The target is 2-amino-4-hydroxy-6-hydroxymethyldihydropteridine pyrophosphokinase from Cystobacterineae.

Target sequence: MSSPGEISRSLRSGERGQAFVALGTNLGDRLLNLNEARRHLASLGELRRGPVLETPALLPPEDPTPQPDYLNTVDELTTSLSPRALFTELKRIERHMGRRVTTRWAPRIIDLDLILFGEVTMNTEGLTIPHPRMHERRFVLEPLAHLAPELRHPLTGQSTRALLKDVLRRAS

Starting minibinder sequence: MRDLSDYMKDPEQNLKRLRSIGDGLFQDFRANRGDKEVLRERFAALADVMEDFKDSVNPEDLAALEADFRERLEAALAA

The two are predicted to dock like this:
């Protein structure tokens, strides 16, 4: 028998999932790109915006060629879409925005990554939730900690605050 | 790594930034030869950027810039 109505209410609010989407851009007009992406996201549910950070590009050790700085944020999206449907929409938005820069096919100007979706864990055909590298990325963890500092990683149990502390310690 | 709010402290630079964003939007539209649906979407995003900056620019300067951009939008959509 289920626990009292708190579990039932939690399961019912789970019908609208609490997604966290990372946004990143380092090409074109970065503020315009973020705001356009946010307008698309807001059509998919209720959007709560995280703080926007300007961050250095993540460079592989074997290729330290400088790249333009990113604007990064994480937004909370409360949505009735399934994780797969949301992922499909994020990729549609990326393709839509990437095709408008020139009269030819342009490189992508926005990255949209599904970081978390409630307590969902999955790893299917190009979609892994939680995002496999979120615990390593300050540019994800910092805005996420602003939105939901006590949110726990569904696989490790660590809070977002703890994950951010770990990544900041490693950076020092 | 910097919070965007540090970025918004100088009203003169903010106005220049907004002008540059709008100018680029219309330049991109001309380069793409009249994709009006894209222009409308980008302009709506520009309006959101301008709203984010509204308390960080002189309001008369912002109003003049908004009027200029809206006039240019109307001209581009009519062409």
């Amino acid at each position: 028998m289920s626990s009292p109505g708190e579990i039932s209410r939690s399961l019912r609010s789970g019908e609208r999932g609490q997604a966290f989407v990372a946004l990143g851009t380092n090409l074109g007009d970065r503020l315009l790109n973020l705001n356009e992406a946010r307008r698309h996201l807001a059509s998919l549910g209720e959007l709560r915006r995280g703080p926007v950070l300007e961050t250095p590009a993540l460079l592989p050790p074997e290729d330290p060629t400088p790249q333009p700085d990113y604007l990064n944020t994480v937004d909370e999206l409360t949505t009735s879409l399934s994780p797969r449907a949301l992922f499909t929409e994020l990729k549609r938005i990326e393709r839509h925005m990437g095709r408008r820069v020139t009269t030819r096919w342009a490189p992508r100007i926005i990255d949209l990554d599904l970081i978390l979706f409630g307590e969902v864990t999955m790893n299917t055909e190009g979609l892994t939730i939680p995002h496999p590298r979120m615990h390593e990325r300050r540019f994800v963890l910092e805005p996420l900690a602003h939105l939901a500092p006590e949110l726990r990683h569904p696989l490790t149990g660590q809070s977002t605050r703890a994950l951010l502390k770990d990544v900041l310690r490693r950076a020092s | 790594m910097r919070d965007l709010s540090d970025y918004m402290k100088d009203p003169e630079q903010n106005l220049k930034r907004l002008r540059s964003i709008g100018d680029g939007l219309f330049q991109d539209f001309r380069a793409n030869r009249g994709d009006k649906e894209v222009l409308r979407e980008r302009f709506a995003a520009l309006a959101d950027v301008m709203e984010d900056f509204k308390d960080s620019v002189n309001p008369e300067d912002l109003a003049a810039l908004e009027a200029d951009f809206r006039e240019r939008l109307e001209a581009a959509l009519a062409a």

All structures and binding effects described here are computed predictions; nothing has been measured.

## Mutant 1: Val49 and Phe53

Two replacements fall in the binder's third helix: Val49 to Ala and Phe53 to Leu. Both original residues rest against target Leu31, and Val49 also meets target Asn35. The mutant ranks far lower than its parent, the starting design, and cannot be placed reliably on the target. Smaller side chains may leave this patch poorly covered, though neither replacement is tested alone.

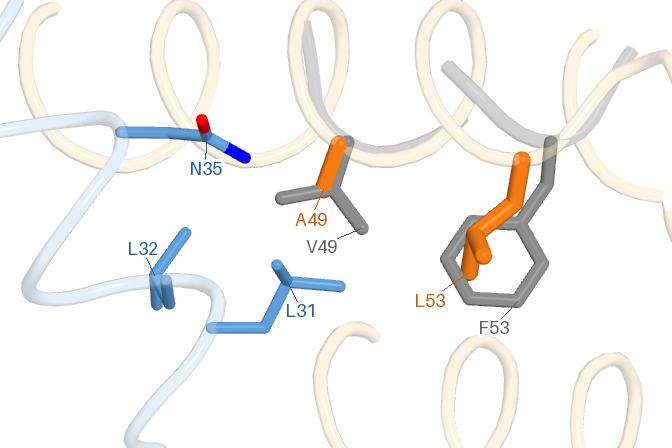
Val49 to Ala and Phe53 to Leu, with old side chains gray, new ones orange, and target Leu31, Leu32 and Asn35 blue. Here and below, any dashes link polar atoms that lie close in one sampled model; only those that persist from model to model count as bonds in the text.

## Mutant 2: Leu46

Leu46 to Phe enlarges a third-helix residue that only grazes target Leu32. Predicted affinity rises, and this mutant becomes the parent. The ring still just brushes Leu32, while binder Ala45 loses its packing there, so the contacts do not explain the gain.

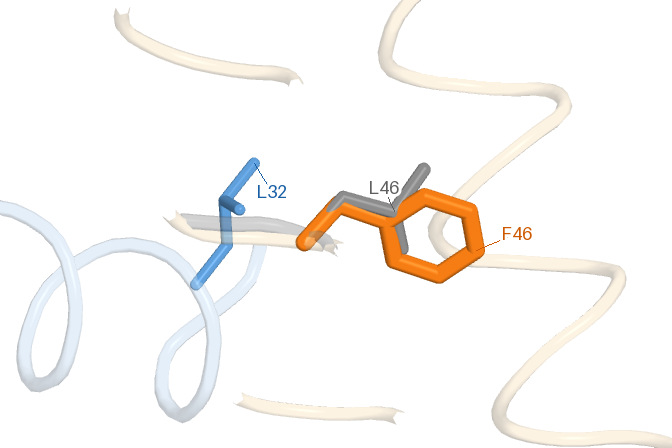
Leu46 to Phe beside target Leu32.

## Mutant 3: The second helix

This mutant combines Ile21 to Met, Asp23 to Asn, Ala31 to Glu and Asn32 to Leu. Ile21 lies against target Leu31 and Leu32, Asp23 has no steady partner, and target Thr102 meets Asn32 and, faintly, Ala31. The combination is a poorer predicted binder. Met21 touches target Asp29 and Leu32, binder Leu32 meets target Arg100, and the other two make no lasting contact. Binder Asp48 also stops packing against target Asn35. Reduced packing around target Leu31 and Asn35 may contribute.

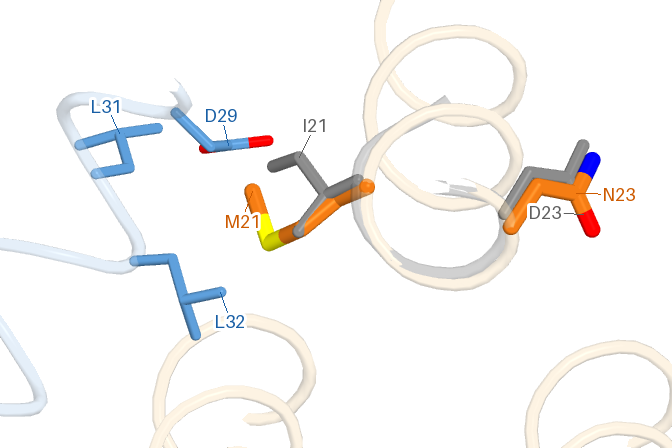
Ile21 to Met and Asp23 to Asn, with target Asp29, Leu31 and Leu32.

## Mutant 4: Arg2

Arg2 to Thr alters the binder's opening loop, where arginine holds target Glu54 through a backbone hydrogen bond and a salt bridge. Predicted affinity falls. Threonine keeps the backbone bond but has no charge to pair with glutamate, a likely cost. Contacts with target Arg100 and Thr102 are also lost elsewhere.

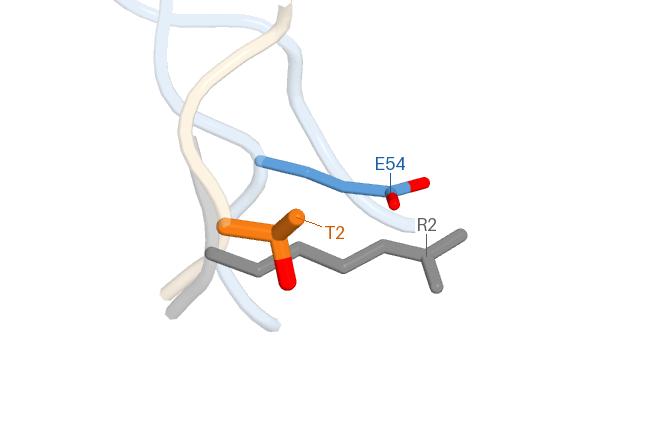
Arg2 to Thr beside target Glu54.

## Mutant 5: Met1

Met1 to Arg replaces a loop residue nestled among target Leu53, Thr55, Arg138 and Phe139. By the model, this mutant is less likely to bind. Arginine forms a salt bridge with target Glu142, but gives up that packing and approaches the positive Arg138. Contacts with target Arg100 and Thr102 drop away too. The site probably prefers an uncharged, hydrophobic occupant.

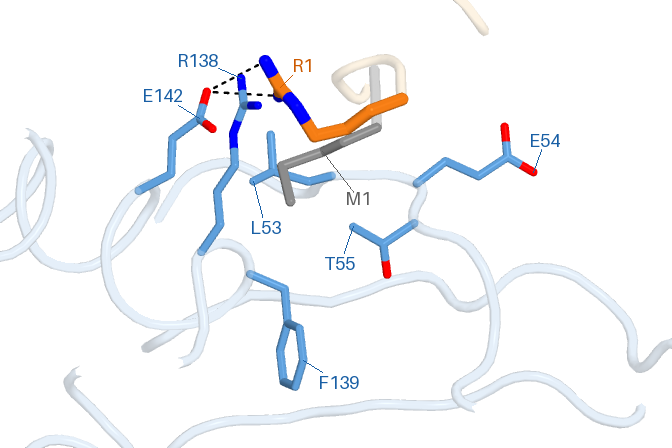
Met1 to Arg among target Leu53, Glu54, Thr55, Arg138, Phe139 and Glu142.

## Mutant 6: Tyr7

Tyr7 to His changes a first-helix residue that hydrogen-bonds to target Arg30 and Glu54. The mutant ranks lower. Histidine keeps only the Glu54 bond, and binder Ile21 loses its packing against target Leu32. The smaller, more polar ring may fill this space less well.

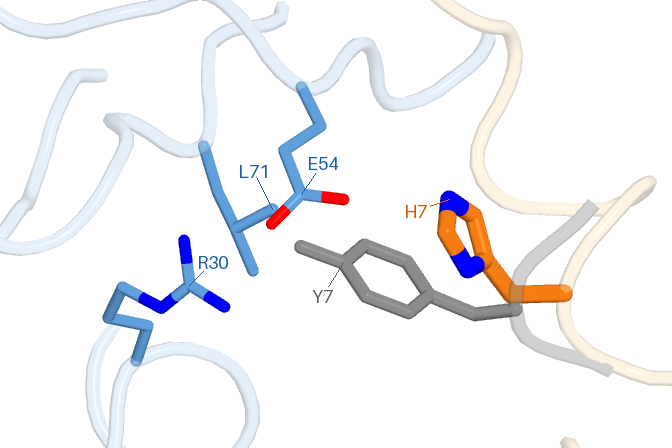
Tyr7 to His near target Arg30, Glu54 and Leu71.

## Mutant 7: Glu41

Glu41 to Gln neutralizes a third-helix residue that hydrogen-bonds to target His96 and pairs with target Arg100, while sitting near the target's negative Glu36. The result is a poorer predicted binder. Glutamine only skims target Arg39 and His96, suggesting that the lost attractions outweigh any relief from repulsion.

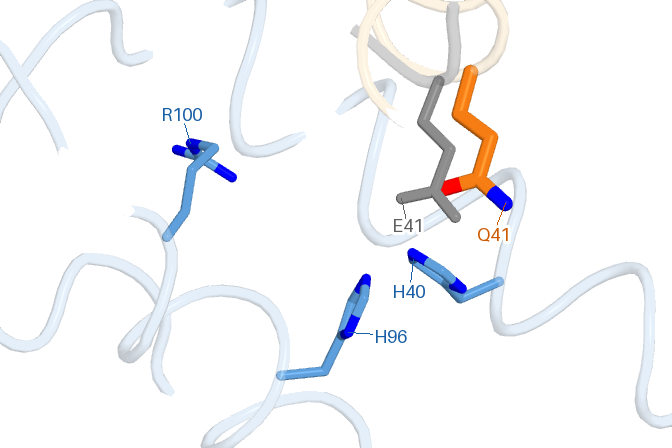
Glu41 to Gln with target His40, His96 and Arg100.

## Mutant 8: Across three helices

The replacements are Tyr7 to Met, Gly24 to Asn, Arg30 to Tyr and Phe53 to Leu. In the parent, Tyr7 bonds to target Arg30 and Glu54, Phe53 leans on target Leu31, and the two second-helix residues have no steady partners. Predicted affinity rises sharply, making this the new parent.

Met7 packs against target Glu54, Asn24 hydrogen-bonds to target Asp29, Tyr30 makes no lasting contact, and Leu53 lightly touches target Leu31. Binder Asp52 gains a hydrogen bond to target Asn35, while Ile21 leaves target Leu31. The new bonds plausibly help, but no single replacement can take the credit. Tyrosine's hydrogen bonds are evidently dispensable here, and the tolerance of binder Leu53 hints that Val49 to Ala is the trouble in mutant 1.

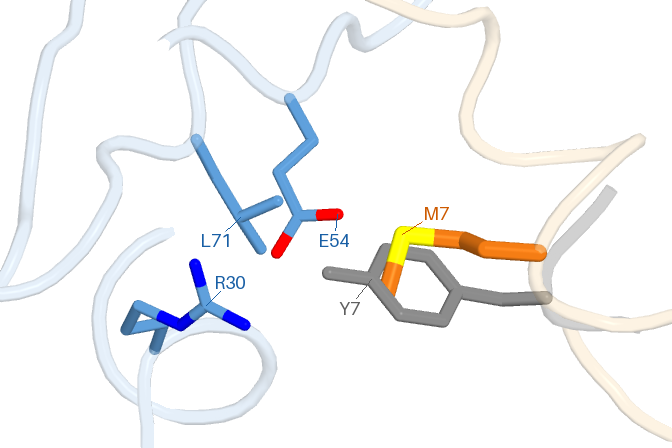
Tyr7 to Met near target Arg30, Glu54 and Leu71.

## Mutant 9: Asp68

Asp68 to Glu lengthens a fourth-helix side chain with no regular target contact. The ranking is essentially unchanged, and the parent stays. Glutamate keeps the charge and also finds no partner, probably explaining the indifference.

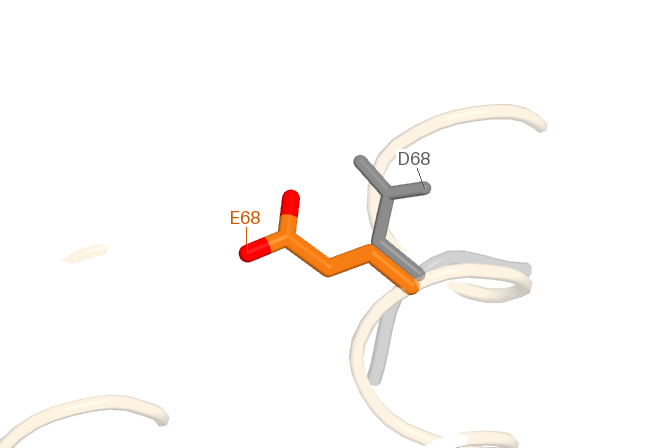
Asp68 to Glu, with no target residue near enough to draw.

## Mutant 10: Met1, Asn32, Val49 and Asp52

Met1 to Ile, Asn32 to Asp, Val49 to Tyr and Asp52 to Asn arrive together. Met1 occupies its site by target Phe139, Asn32 grazes target Arg100 and Thr102, Val49 covers target Leu31 and Asn35, and Asp52 links target Asn35 and Arg49. The model finds this mutant far less likely to bind and offers no dependable arrangement of the complex. Crowding by tyrosine and the lost charge at position 52 are possible causes, but the effects cannot be separated.

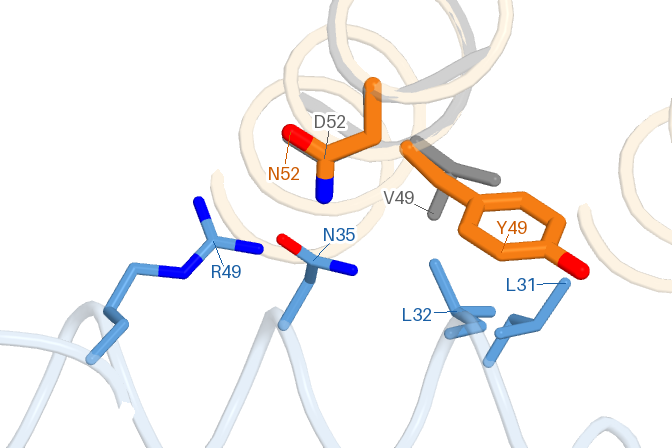
Val49 to Tyr and Asp52 to Asn, overlaid on the parent's pose with target Leu31, Leu32, Asn35 and Arg49.

## Mutant 11: Leu4

Leu4 to Met changes a first-helix residue that packs against target Leu31 and Val52 and shares a backbone hydrogen bond with Val52. Predicted affinity falls steeply. The binder's placement becomes uncertain, so no new contacts can be read. Since both residues are hydrophobic, leucine's branched shape may be what matters.

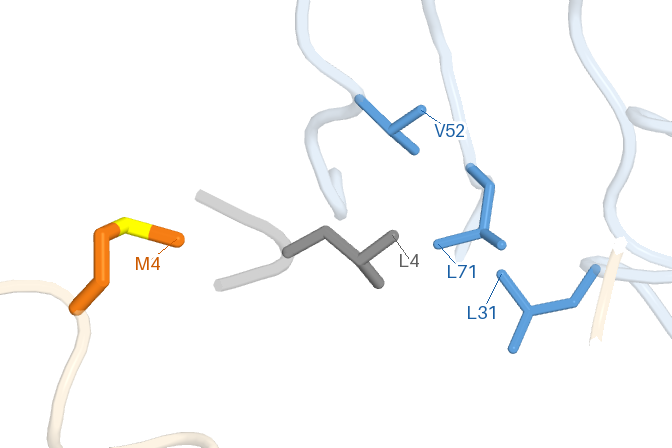
Leu4 to Met, overlaid on the parent's pose with target Leu31, Val52 and Leu71.

## Mutant 12: Asp52

Asp52 to Gln replaces the third-helix residue that hydrogen-bonds to target Asn35 and forms a salt bridge with target Arg49. This mutant ranks far lower. Glutamine preserves the hydrogen bond but loses the bridge, pointing to charge as the important feature, although its extra length could also matter.

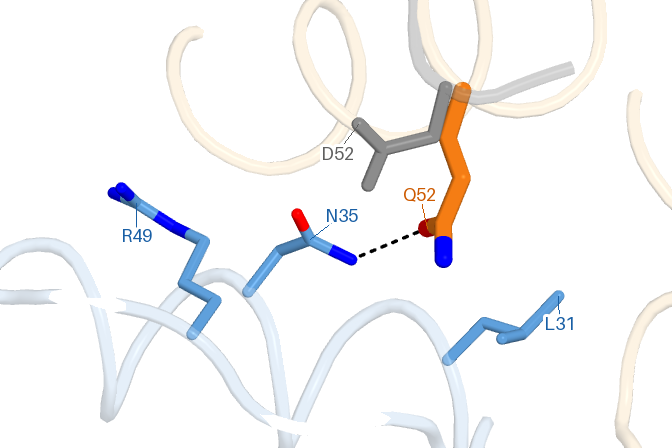
Asp52 to Gln with target Leu31, Asn35 and Arg49.

## Mutant 13: Ala44

Ala44 to Glu puts an acid where the third helix rests against target Arg39. Predicted affinity holds about level, and the parent is kept. Glutamate retains the packing and adds a salt bridge to Arg39. The cost of shedding water and ordering a flexible side chain may cancel that attraction.

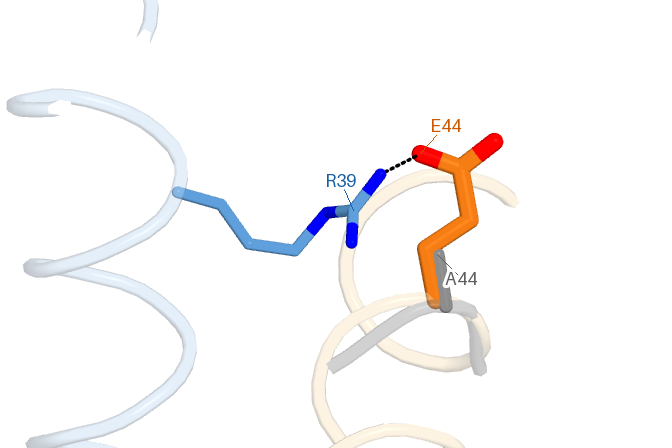
Ala44 to Glu beside target Arg39.

## Mutant 14: Asp3 and Met8

Asp3 to Thr, in the opening loop, accompanies Met8 to Leu in the first helix. Asp3 brushes target Val52 and Leu53, while Met8 lies against target Leu31. The mutant is a better predicted binder and becomes the parent. Thr3 keeps the same light contacts, Leu8 has no steady partner, and packing against target Glu54 passes from binder Met7 to Arg2. The loop may settle more favorably, but the contacts give no clear explanation or way to divide the credit.

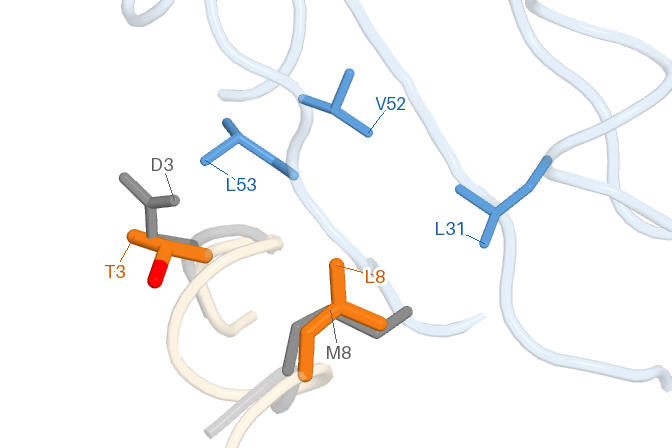
Asp3 to Thr and Met8 to Leu, with target Leu31, Val52 and Leu53.

## Mutant 15: Met1 and Met7

Met1 to Asp and Met7 to Gln make two hydrophobic positions polar. Met1 sits among target Leu53, Thr55, Arg138 and Phe139, and Met7 now touches target Leu71. The mutant is a far poorer predicted binder. Asp1 pairs with target Arg138 but lies near the target's negative Glu142. Gln7 packs against and hydrogen-bonds to target Glu54, while binder Arg2 loses its packing and salt bridge there. The new polar contacts probably cannot repay the lost hydrophobic ones.

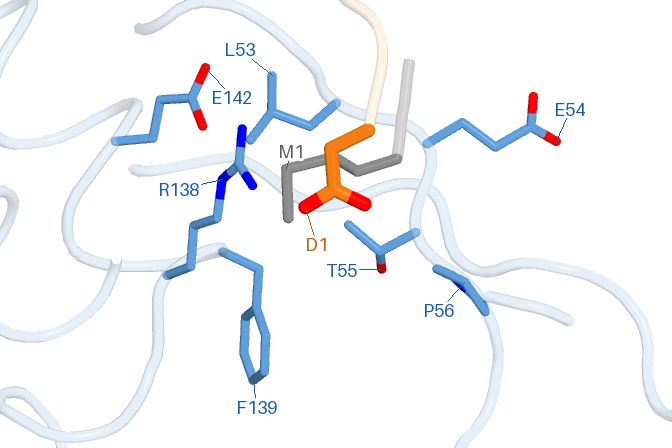
Met1 to Asp among target Leu53, Glu54, Thr55, Pro56, Arg138, Phe139 and Glu142.

## Mutant 16: Arg17

Arg17 to Ile changes a second-helix residue with no consistent target contact. Predicted affinity falls sharply. Isoleucine just reaches target Leu31, and binder Met7 regains packing against target Glu54; neither accounts for so large a loss.

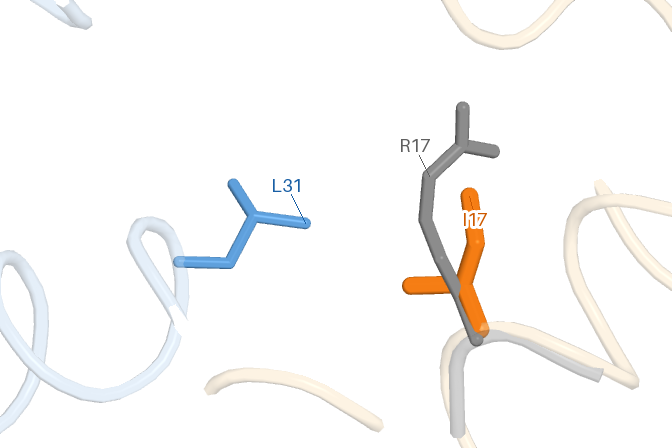
Arg17 to Ile near target Leu31.

## What this target wants

Mutant 14 is the best design and ranks far higher than the start, with a confidently predicted interface. It carries Asp3 to Thr, Tyr7 to Met, Met8 to Leu, Gly24 to Asn, Arg30 to Tyr, Leu46 to Phe and Phe53 to Leu.

Final sequence: MRTLSDMLKDPEQNLKRLRSIGDNLFQDFYANRGDKEVLRERFAAFADVMEDLKDSVNPEDLAALEADFRERLEAALAA

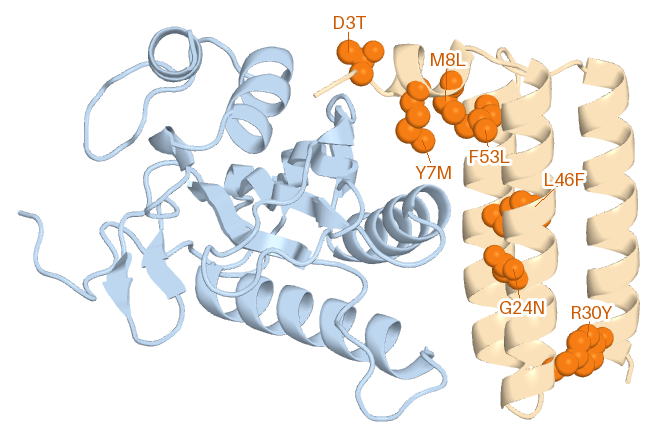
The final complex, with the target pale blue, the binder pale orange and side chains that differ from the start as orange spheres.

The predictions favor well-fitted hydrophobic side chains: binder Met1 between target Leu53 and Phe139, Leu4 against target Leu31 and Val52, and probably a compact Val49 over target Leu31. Binder Met7, Ile21 and Leu53 extend this packing to target Leu71, Leu32 and Leu31, respectively.

Around these, they favor a positive residue at binder position 2 for target Glu54, and acids at 41, near target His96, and 52, facing target Arg49. Binder Asn24 offers target Asp29 a hydrogen bond, though its separate value is untested. Phe46 and Arg17 are preferred in the binder for reasons the contacts do not reveal.

The predictions argue against charging position 1, exchanging Leu4 even for methionine, or neutralizing positions 2, 17, 41 and 52. They give little reward for an added salt bridge at 44, and disfavor one bought by giving up hydrophobic packing.